# Fitting a nanobody to the loops of a Selaginella C2 domain

A phenylalanine on a surface loop, surrounded by charged and polar residues, is the most distinctive feature of this site. The target is a C2 domain-containing protein from Selaginella moellendorffii, and the binder is a nanobody. All the structures and effects on binding here are a prediction model's estimates, not measurements.

Target sequence: MVKGALEVHLRGATGIKNTDFLKKCDPYAILTCWRQSFQSTTAKRQGSNPIWNQKFLFVVEDGVSELFIKLYDEDRFTGDDFIGSAKVPLNRVLSELDHPLASYNVIRPSGKVKGEVMVALKFTPKVRRHYRGSHSF

Starting nanobody: QVQLQESGGGLVQAGGSLRLSCAASGSTFSNYRVGWYRQAPGKEREFVAAIRANGNAGYRDSVKGRFTISRDNAKNTVYLQMNSLKPEDTAVYYCAARDEYSDDDYVYWGQGTQVTVSS

This is the structural model for those sequences.
Amino acid sequence: MVKGALEVHLRGATGIKNTDFLKKCDPYAILTCWRQSFQSTTAKRQGSNPIWNQKFLFVVEDGVSELFIKLYDEDRFTGDDFIGSAKVPLNRVLSELDHPLASYNVIRPSGKVKGEVMVALKFTPKVRRHYRGSHSF
Amino acid sequence: QVQLQESGGGLVQAGGSLRLSCAASGSTFSNYRVGWYRQAPGKEREFVAAIRANGNAGYRDSVKGRFTISRDNAKNTVYLQMNSLKPEDTAVYYCAARDEYSDDDYVYWGQGTQVTVSS
Repeated sequence: MVKGALEVHLRGATGIKNTDFLKKCDPYAILTCWRQSFQSTTAKRQGSNPIWNQKFLFVVEDGVSELFIKLYDEDRFTGDDFIGSAKVPLNRVLSELDHPLASYNVIRPSGKVKGEVMVALKFTPKVRRHYRGSHSF
Repeated sequence: QVQLQESGGGLVQAGGSLRLSCAASGSTFSNYRVGWYRQAPGKEREFVAAIRANGNAGYRDSVKGRFTISRDNAKNTVYLQMNSLKPEDTAVYYCAARDEYSDDDYVYWGQGTQVTVSS
């Protein structure tokens, strides 16, 4: 059952791992909420401090509690590198409707923190409609 | 710490072949991504080829089909087989390595080996 719409503003990241030997890496993000995924643009040559400044719209269903953000370095020669991932809890924005820009730790495969991703959230609840003759809602 | 030593450079006529070696000491190479880079006088160091710990390899477009990167983990060595060499391949070739699993950005570099291709 649809609870509403979640707008995710992906601002950028700071201090994330650089996977290139010489040049700055080309980070992009994959944002996943339950069954929906979107890919950001590639922040070409922006290295460890990319700026995307993109908005994504997710349909939120009952039981959805987290947004996952996976960061990659685009590399057409040896294949893309996984940089790390962040979990963005949705419990506050689902109840408070607006969560200002905040930083979320980027977790390496080792489990250690390396950098952060910056995200703002807005939630627009679905208007509930009751049929005539419903109980006292 | 890892120390890298390149070898196998030299003078060769156009159309000839060379095999470069990058031998590691101080630690095993098996978890490392290894790349070959080259620098001609007055130019920036440029990517040539790389091989990941899992064996996936990639190449600069201008060398694809002529150069082959490979690894021998038992010998702690990465190779660059260079065939059909052209004068434009003349450069100092550097080996670079980094741990695929490290959380820092550290890169180990060798001192370089000269490759000269005469016309």

Numbering is sequential along each chain and follows no antibody scheme. At the start, that phenylalanine, target F21, lies against binder R33, Y37, A96, R98 and V107. Binder R33 and R52 pair with target D81, while CDR3 runs past target K17, N18 and R108. Each mutant is made from, and compared with, the best design so far, which I call the parent.

## R52H

Following R52H, the nanobody is predicted to bind less tightly. In the parent, this CDR2 arginine rests against target T78 and forms a salt bridge with D81. Histidine keeps the T78 contact and hydrogen-bonds to it, but loses the bridge. A shorter, mostly neutral side chain is probably a poor partner for the aspartate. R52 stays.

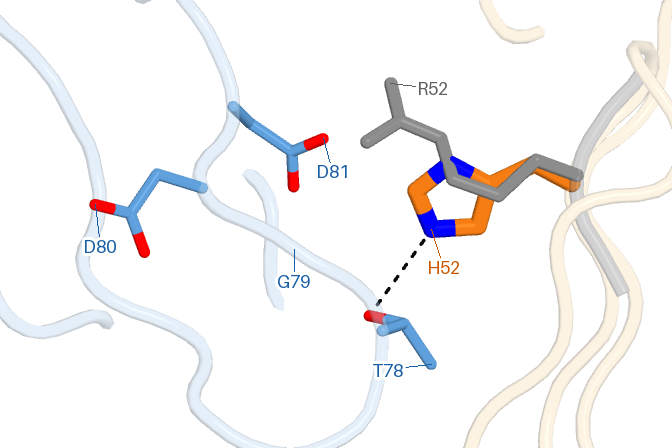
R52H, with the old side chain in gray, the new one in orange and target T78, G79, D80 and D81 in blue. The close-ups each come from a single predicted structure, whose polar contacts are dashed; some don't hold up in repeat predictions, and the text doesn't count them.

## R33K

If R33K is made, predicted binding is comparable. Lysine at this CDR1 position keeps the hydrogen bond to the target's T19 backbone, the F21 contact and the D81 salt bridge. It adds a bridge to target D75, and the backbones of binder D99 and E100 gain bonds to target K17 and R108, respectively. The additions bring no clear benefit, so the parent keeps R33.

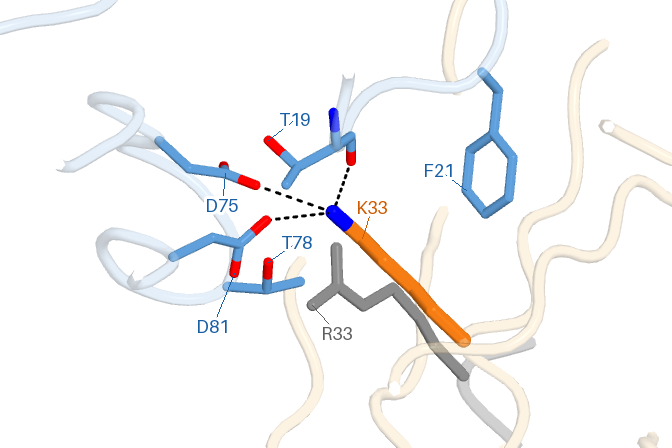
R33K with target T19, F21, D75, T78 and D81.

## R52W

Compared with the parent, R52W is predicted to reduce affinity sharply. Tryptophan cannot replace the CDR2 arginine's salt bridge to target D81, and its rigid ring may fit badly beside T78. That is an inference, because the mutant cannot be placed reliably on the target. The change is dropped.

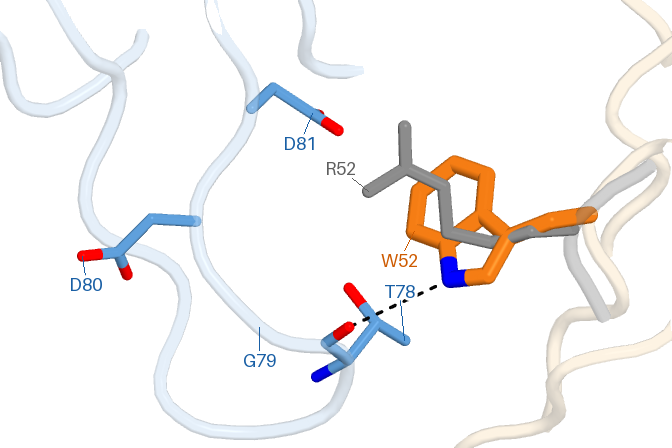
R52W beside target T78, G79, D80 and D81.

## Y59F+D105L

The predicted effect of Y59F+D105L is that binding gets much weaker. Y59 in CDR2 only grazes target F77, whereas D105 in CDR3 lies against target N18 and hydrogen-bonds to its backbone. Leucine's side chain cannot make that bond, which makes it the natural suspect. However, the modelled pose is uncertain and neither change is tested alone. Both are discarded.

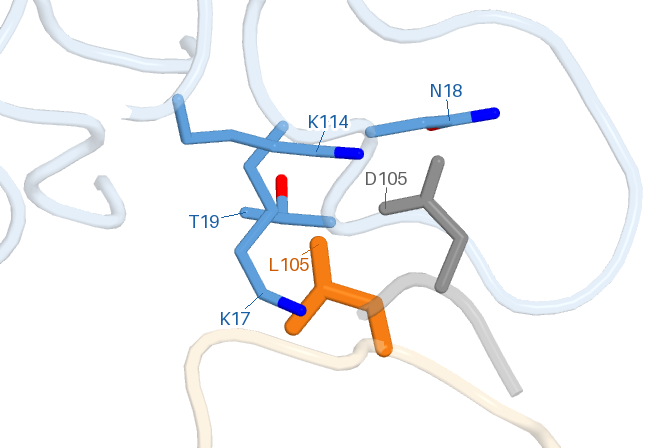
D105L, laid onto the parent's pose, with target K17, N18, T19 and K114.

## S102G

With S102G, the nanobody is expected to grip the target about as well as before. This CDR3 residue hydrogen-bonds to target K17 and R108 through its own backbone, and glycine does the same. The serine hydroxyl therefore seems dispensable, but removing it gains nothing and S102 stays.

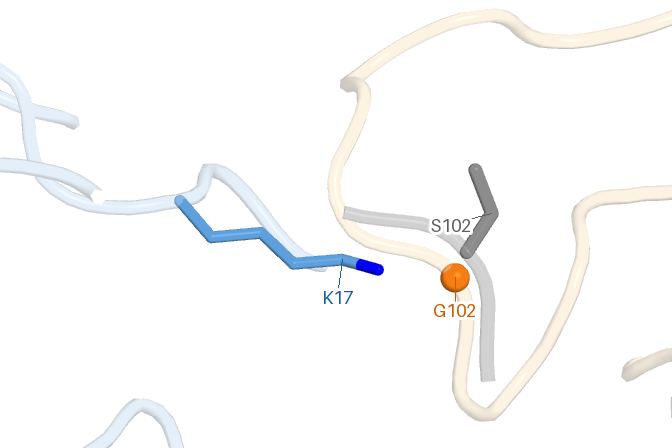
S102G with target K17.

## A96L+D105G

For A96L+D105G, the prediction is that binding worsens greatly. A96, at the base of CDR3, touches target F21, and leucine may crowd that ring. Further along the loop, glycine removes the side chain that meets target N18 and adds flexibility. With no trustworthy pose and two changes at once, the blame cannot be assigned. Neither is kept.

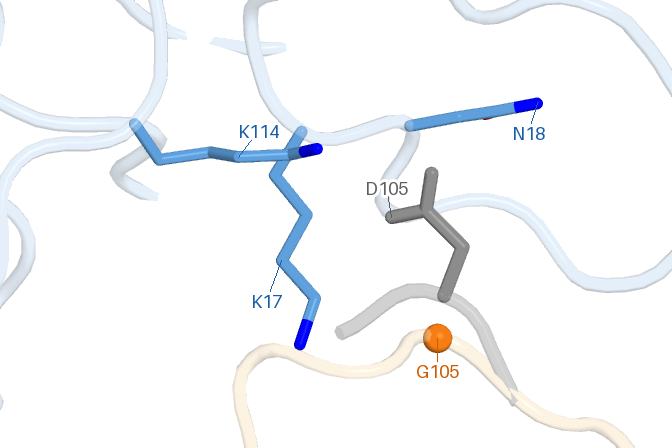
D105G with target K17, N18 and K114.

## R98K

Following R98K, the nanobody is predicted to bind about as tightly as the parent. The CDR3 arginine hydrogen-bonds to the backbone of target N18, T19 and D20 and touches T19 and F21, but it also sits near the positive K17. Lysine keeps only the N18 bond and the F21 contact, and the close approach to K17 disappears. Lost bonds and reduced repulsion may roughly cancel. The parent is unchanged.

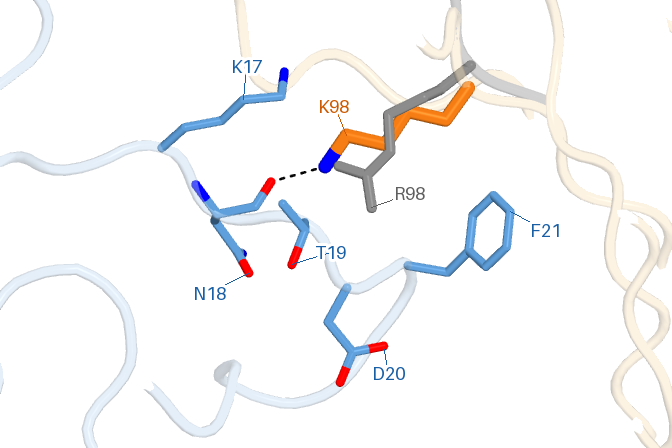
R98K with the target loop from K17 to F21.

## Y101W

If Y101W is made, affinity is expected to stay about the same. The CDR3 tyrosine only brushes target R108, and tryptophan does no more. A larger ring apparently has little to contact here, so Y101 stays.

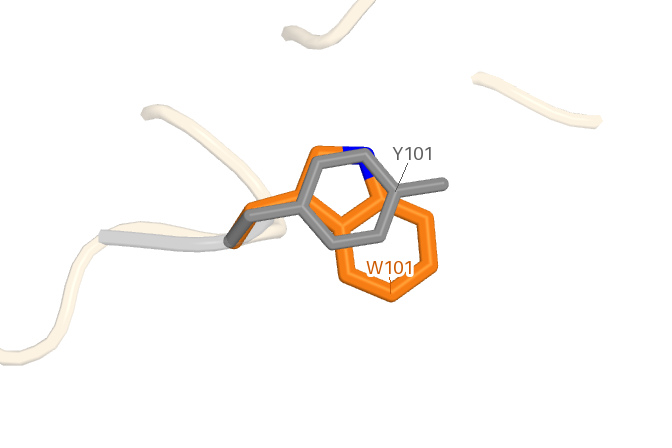
Y101W, with no target residue close enough to be drawn.

## S102Q

S102Q is predicted to reduce affinity relative to the parent. The backbone at this CDR3 position still bonds to target K17 but no longer to R108. Since glycine keeps both bonds, the longer side chain may be shifting the loop. The change is dropped.

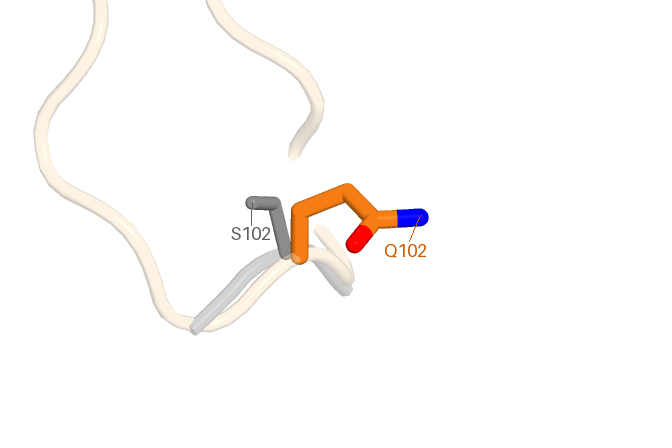
S102Q, with no target residue near enough to show.

## R52Y+D103L

The expected effect of R52Y+D103L is that binding gets far weaker. In the parent, R52 in CDR2 pairs with target D81, and D103 in CDR3 pairs with target R108. Both replacements are uncharged, so salt bridges are lost in separate parts of the site. That could explain the result, though the mutant's placement is too uncertain to read new contacts. Neither change is carried forward.

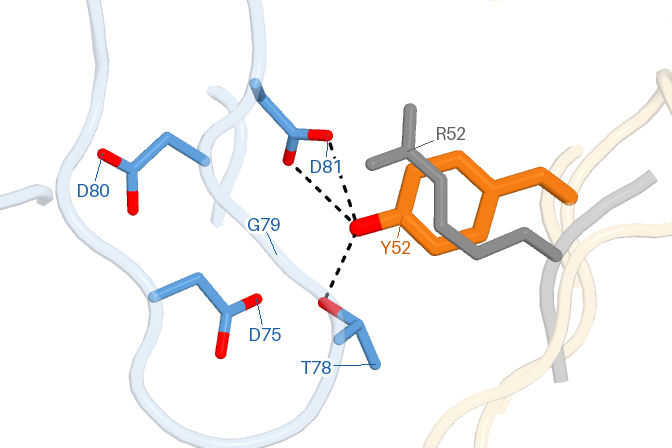
R52Y with target D75, T78, G79, D80 and D81.

## D103L

With D103L alone, the modelled grip on the target is worse. Aspartate forms a salt bridge with target R108, hydrogen-bonds to S110 and touches K112. Leucine gives up those polar bonds and lies against target K112 and K114, while binder E100 gains a backbone bond to R108. A hydrophobic side chain seems ill suited to this charged patch, and it is not kept. The loss is smaller than with R52Y+D103L, suggesting that R52Y does harm in that pair.

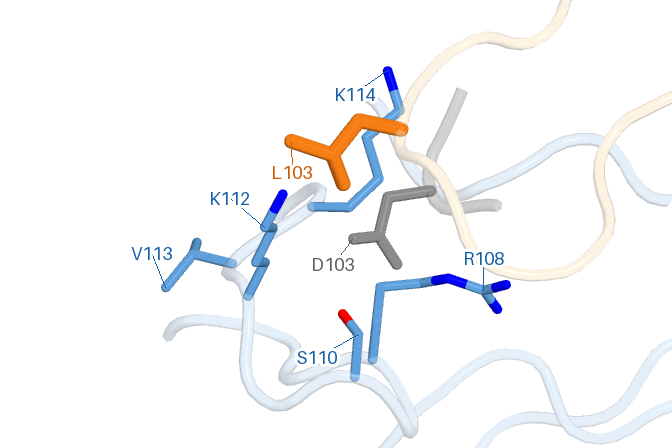
D103L with target R108, S110, K112, V113 and K114.

## D105S

For D105S, computed binding worsens. Serine keeps the contact with target N18 and the bond to its backbone, but the neighboring binder residue, D104, loses its backbone bond to target K17. The aspartate may help position CDR3, or its charge may suit the target's nearby lysines. D105 stays.

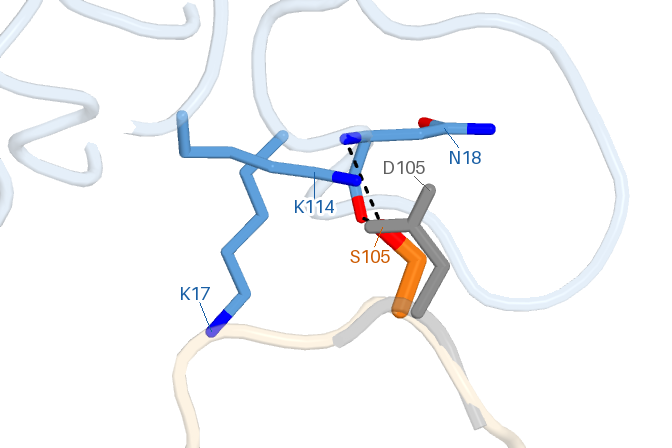
D105S with target K17, N18 and K114.

## A96Y

Following A96Y, the nanobody is expected to bind far less tightly. The alanine's methyl group already reaches target F21, so tyrosine probably takes space that the target's ring needs. There is no dependable pose to confirm a clash, but the idea also fits A96L+D105G. The parent keeps A96.

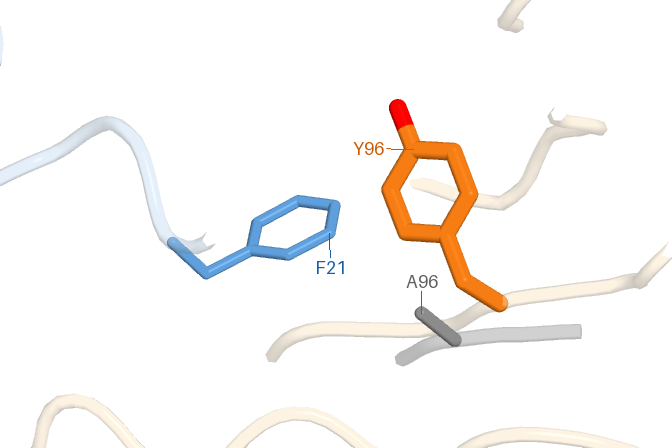
A96Y with target F21.

## S102M

If S102M is made, binding is predicted to be poorer. Like glutamine, methionine keeps the backbone bond to target K17 and loses the one to R108. A polar and a nonpolar side chain behave alike while glycine is tolerated, which points to size as the problem. S102 stays.

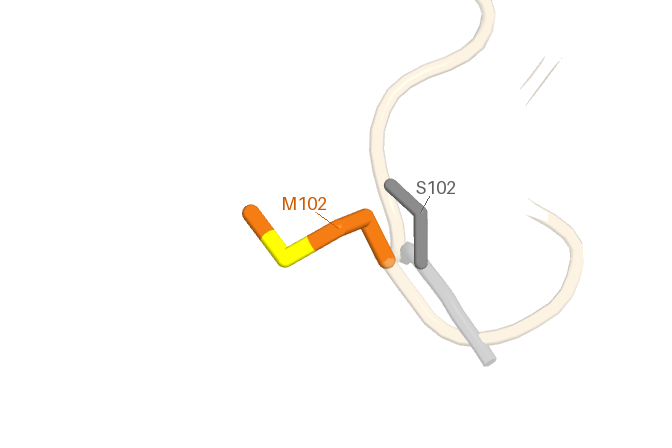
S102M, with no target residue within drawing distance.

## R98F+D104S

Compared with the parent, R98F+D104S is predicted to enhance affinity. Both changes are in CDR3. F98 trades the arginine's hydrogen bonds for ring contacts with target T19, D20 and F21, and removes a positive charge near K17. S104 keeps the backbone bond to target K17 that aspartate makes.

Elsewhere, binder A50 now touches target F21, and binder E100 no longer sits close to the like-charged D81. Binder R33 loses its bond to target T19, and binder R45 its contact with L22. Better burial of F21 and less repulsion are plausible reasons for the gain, but neither change is isolated, so the credit belongs to the pair. This mutant becomes the parent.

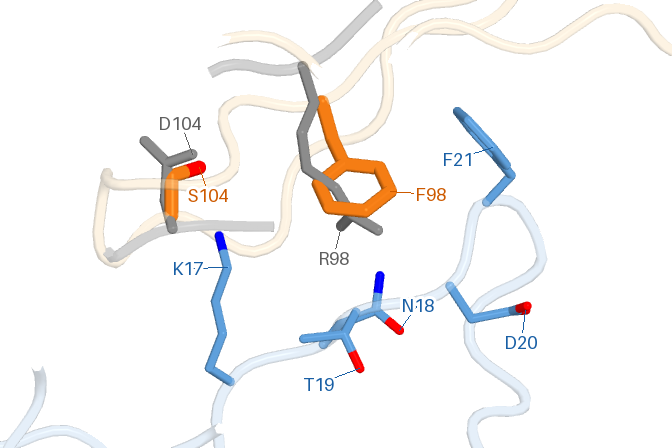
R98F+D104S with target K17, N18, T19, D20 and F21.

## G58L

The predicted effect of G58L is that binding gets much weaker than the new parent's. This CDR2 glycine makes only glancing contact with target F77 and T78, so lost contacts do not explain the drop, and the mutant's pose is unresolved. Leucine might crowd the target loop or strain a backbone shape that needs glycine. G58 stays.

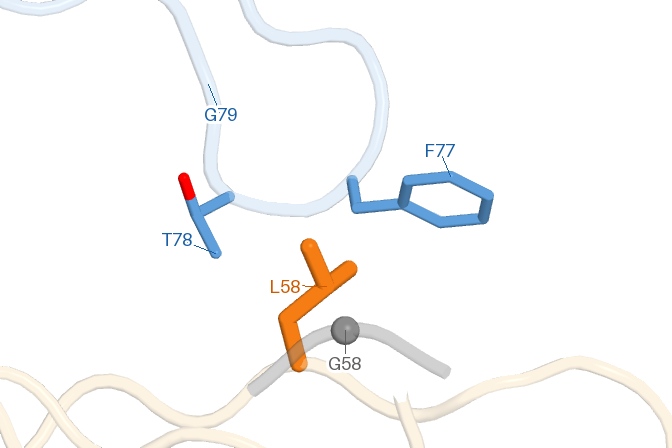
G58L with target F77, T78 and G79.

## R52K

With R52K, the nanobody is predicted to grip the target better. In the current parent, R52 touches target T78, pairs with D81 and hydrogen-bonds to the backbone of T78, G79 and D80. Lysine keeps all of this except the D80 bond. Meanwhile, binder D103 gains contact with target K114 and loses its close packing with R108 and its bond to S110.

Unlike histidine, tryptophan or tyrosine, lysine preserves a full positive charge, which probably explains why it is tolerated. The contacts do not show why it outdoes arginine. K52 joins F98 and S104 in the parent.

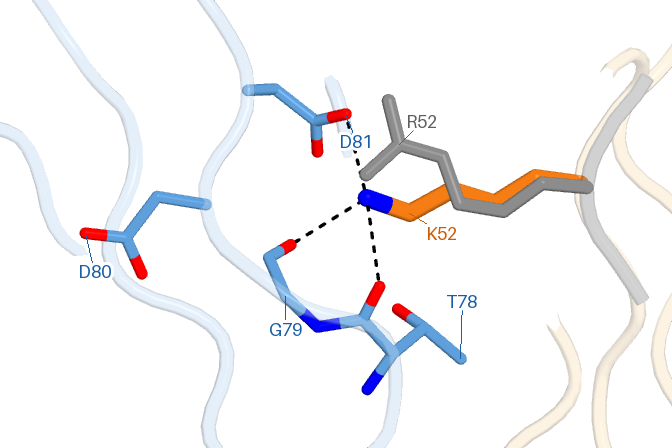
R52K with target T78, G79, D80 and D81.

## D103N

For D103N, predicted binding improves. In this parent, the CDR3 aspartate forms a salt bridge with target R108, lies against K114 and bonds to K114 through its backbone. Asparagine still lies against K114 but exchanges the other interactions for a hydrogen bond to the target's V113 backbone. Its amide can donate a hydrogen bond, which neither the aspartate nor the leucine side chain can do. Polarity may thus matter more than charge here, although D103L comes from an earlier parent. N103 is kept.

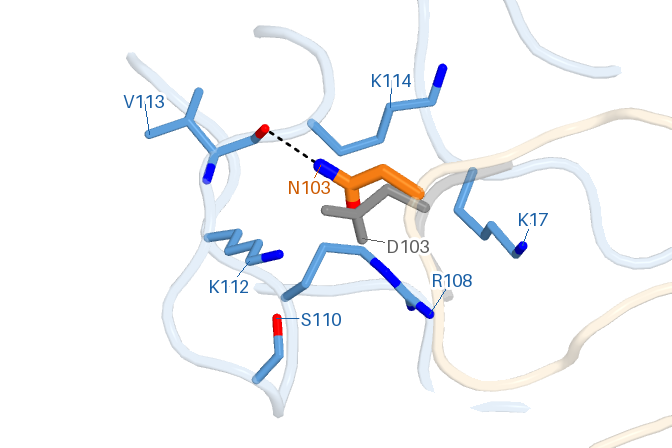
D103N with target K17, R108, S110, K112, V113 and K114.

## What this target wants from a binder

The best design overall carries R52K+R98F+D103N+D104S. It is predicted to bind far better than the starting nanobody, and its interface is modelled with confidence.

Final sequence: QVQLQESGGGLVQAGGSLRLSCAASGSTFSNYRVGWYRQAPGKEREFVAAIKANGNAGYRDSVKGRFTISRDNAKNTVYLQMNSLKPEDTAVYYCAAFDEYSNSDYVYWGQGTQVTVSS

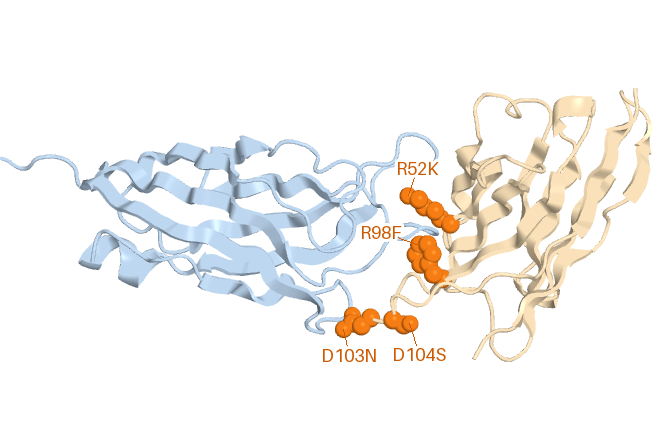
The whole final complex, with the target in pale blue, the binder in pale orange and the side chains that differ from the start as orange spheres.

The predictions favor a largely hydrophobic pocket around target F21, lined by binder R33, Y37, A50, A96, F98, V107 and W109. An aromatic ring at 98 is favored, at least alongside S104, while position 96 should stay small. The framework also contributes, though these contacts go untested: Y37 and W109 meet target L22, F47 meets F77, and D61 pairs with R76.

Opposite target D81, the predictions favor long, positive side chains: arginine or lysine at binder position 33, and preferably lysine at 52. Along CDR3, they favor backbone bonds to target K17 and R108, a small residue at 102, asparagine at 103 beside target V113, and aspartate at 105, which in the final model bonds to target N18 and pairs with K114.

They argue against uncharged rings at binder position 52, added bulk at 58, 96 or 102, leucine at 103, and giving up the aspartate at 105.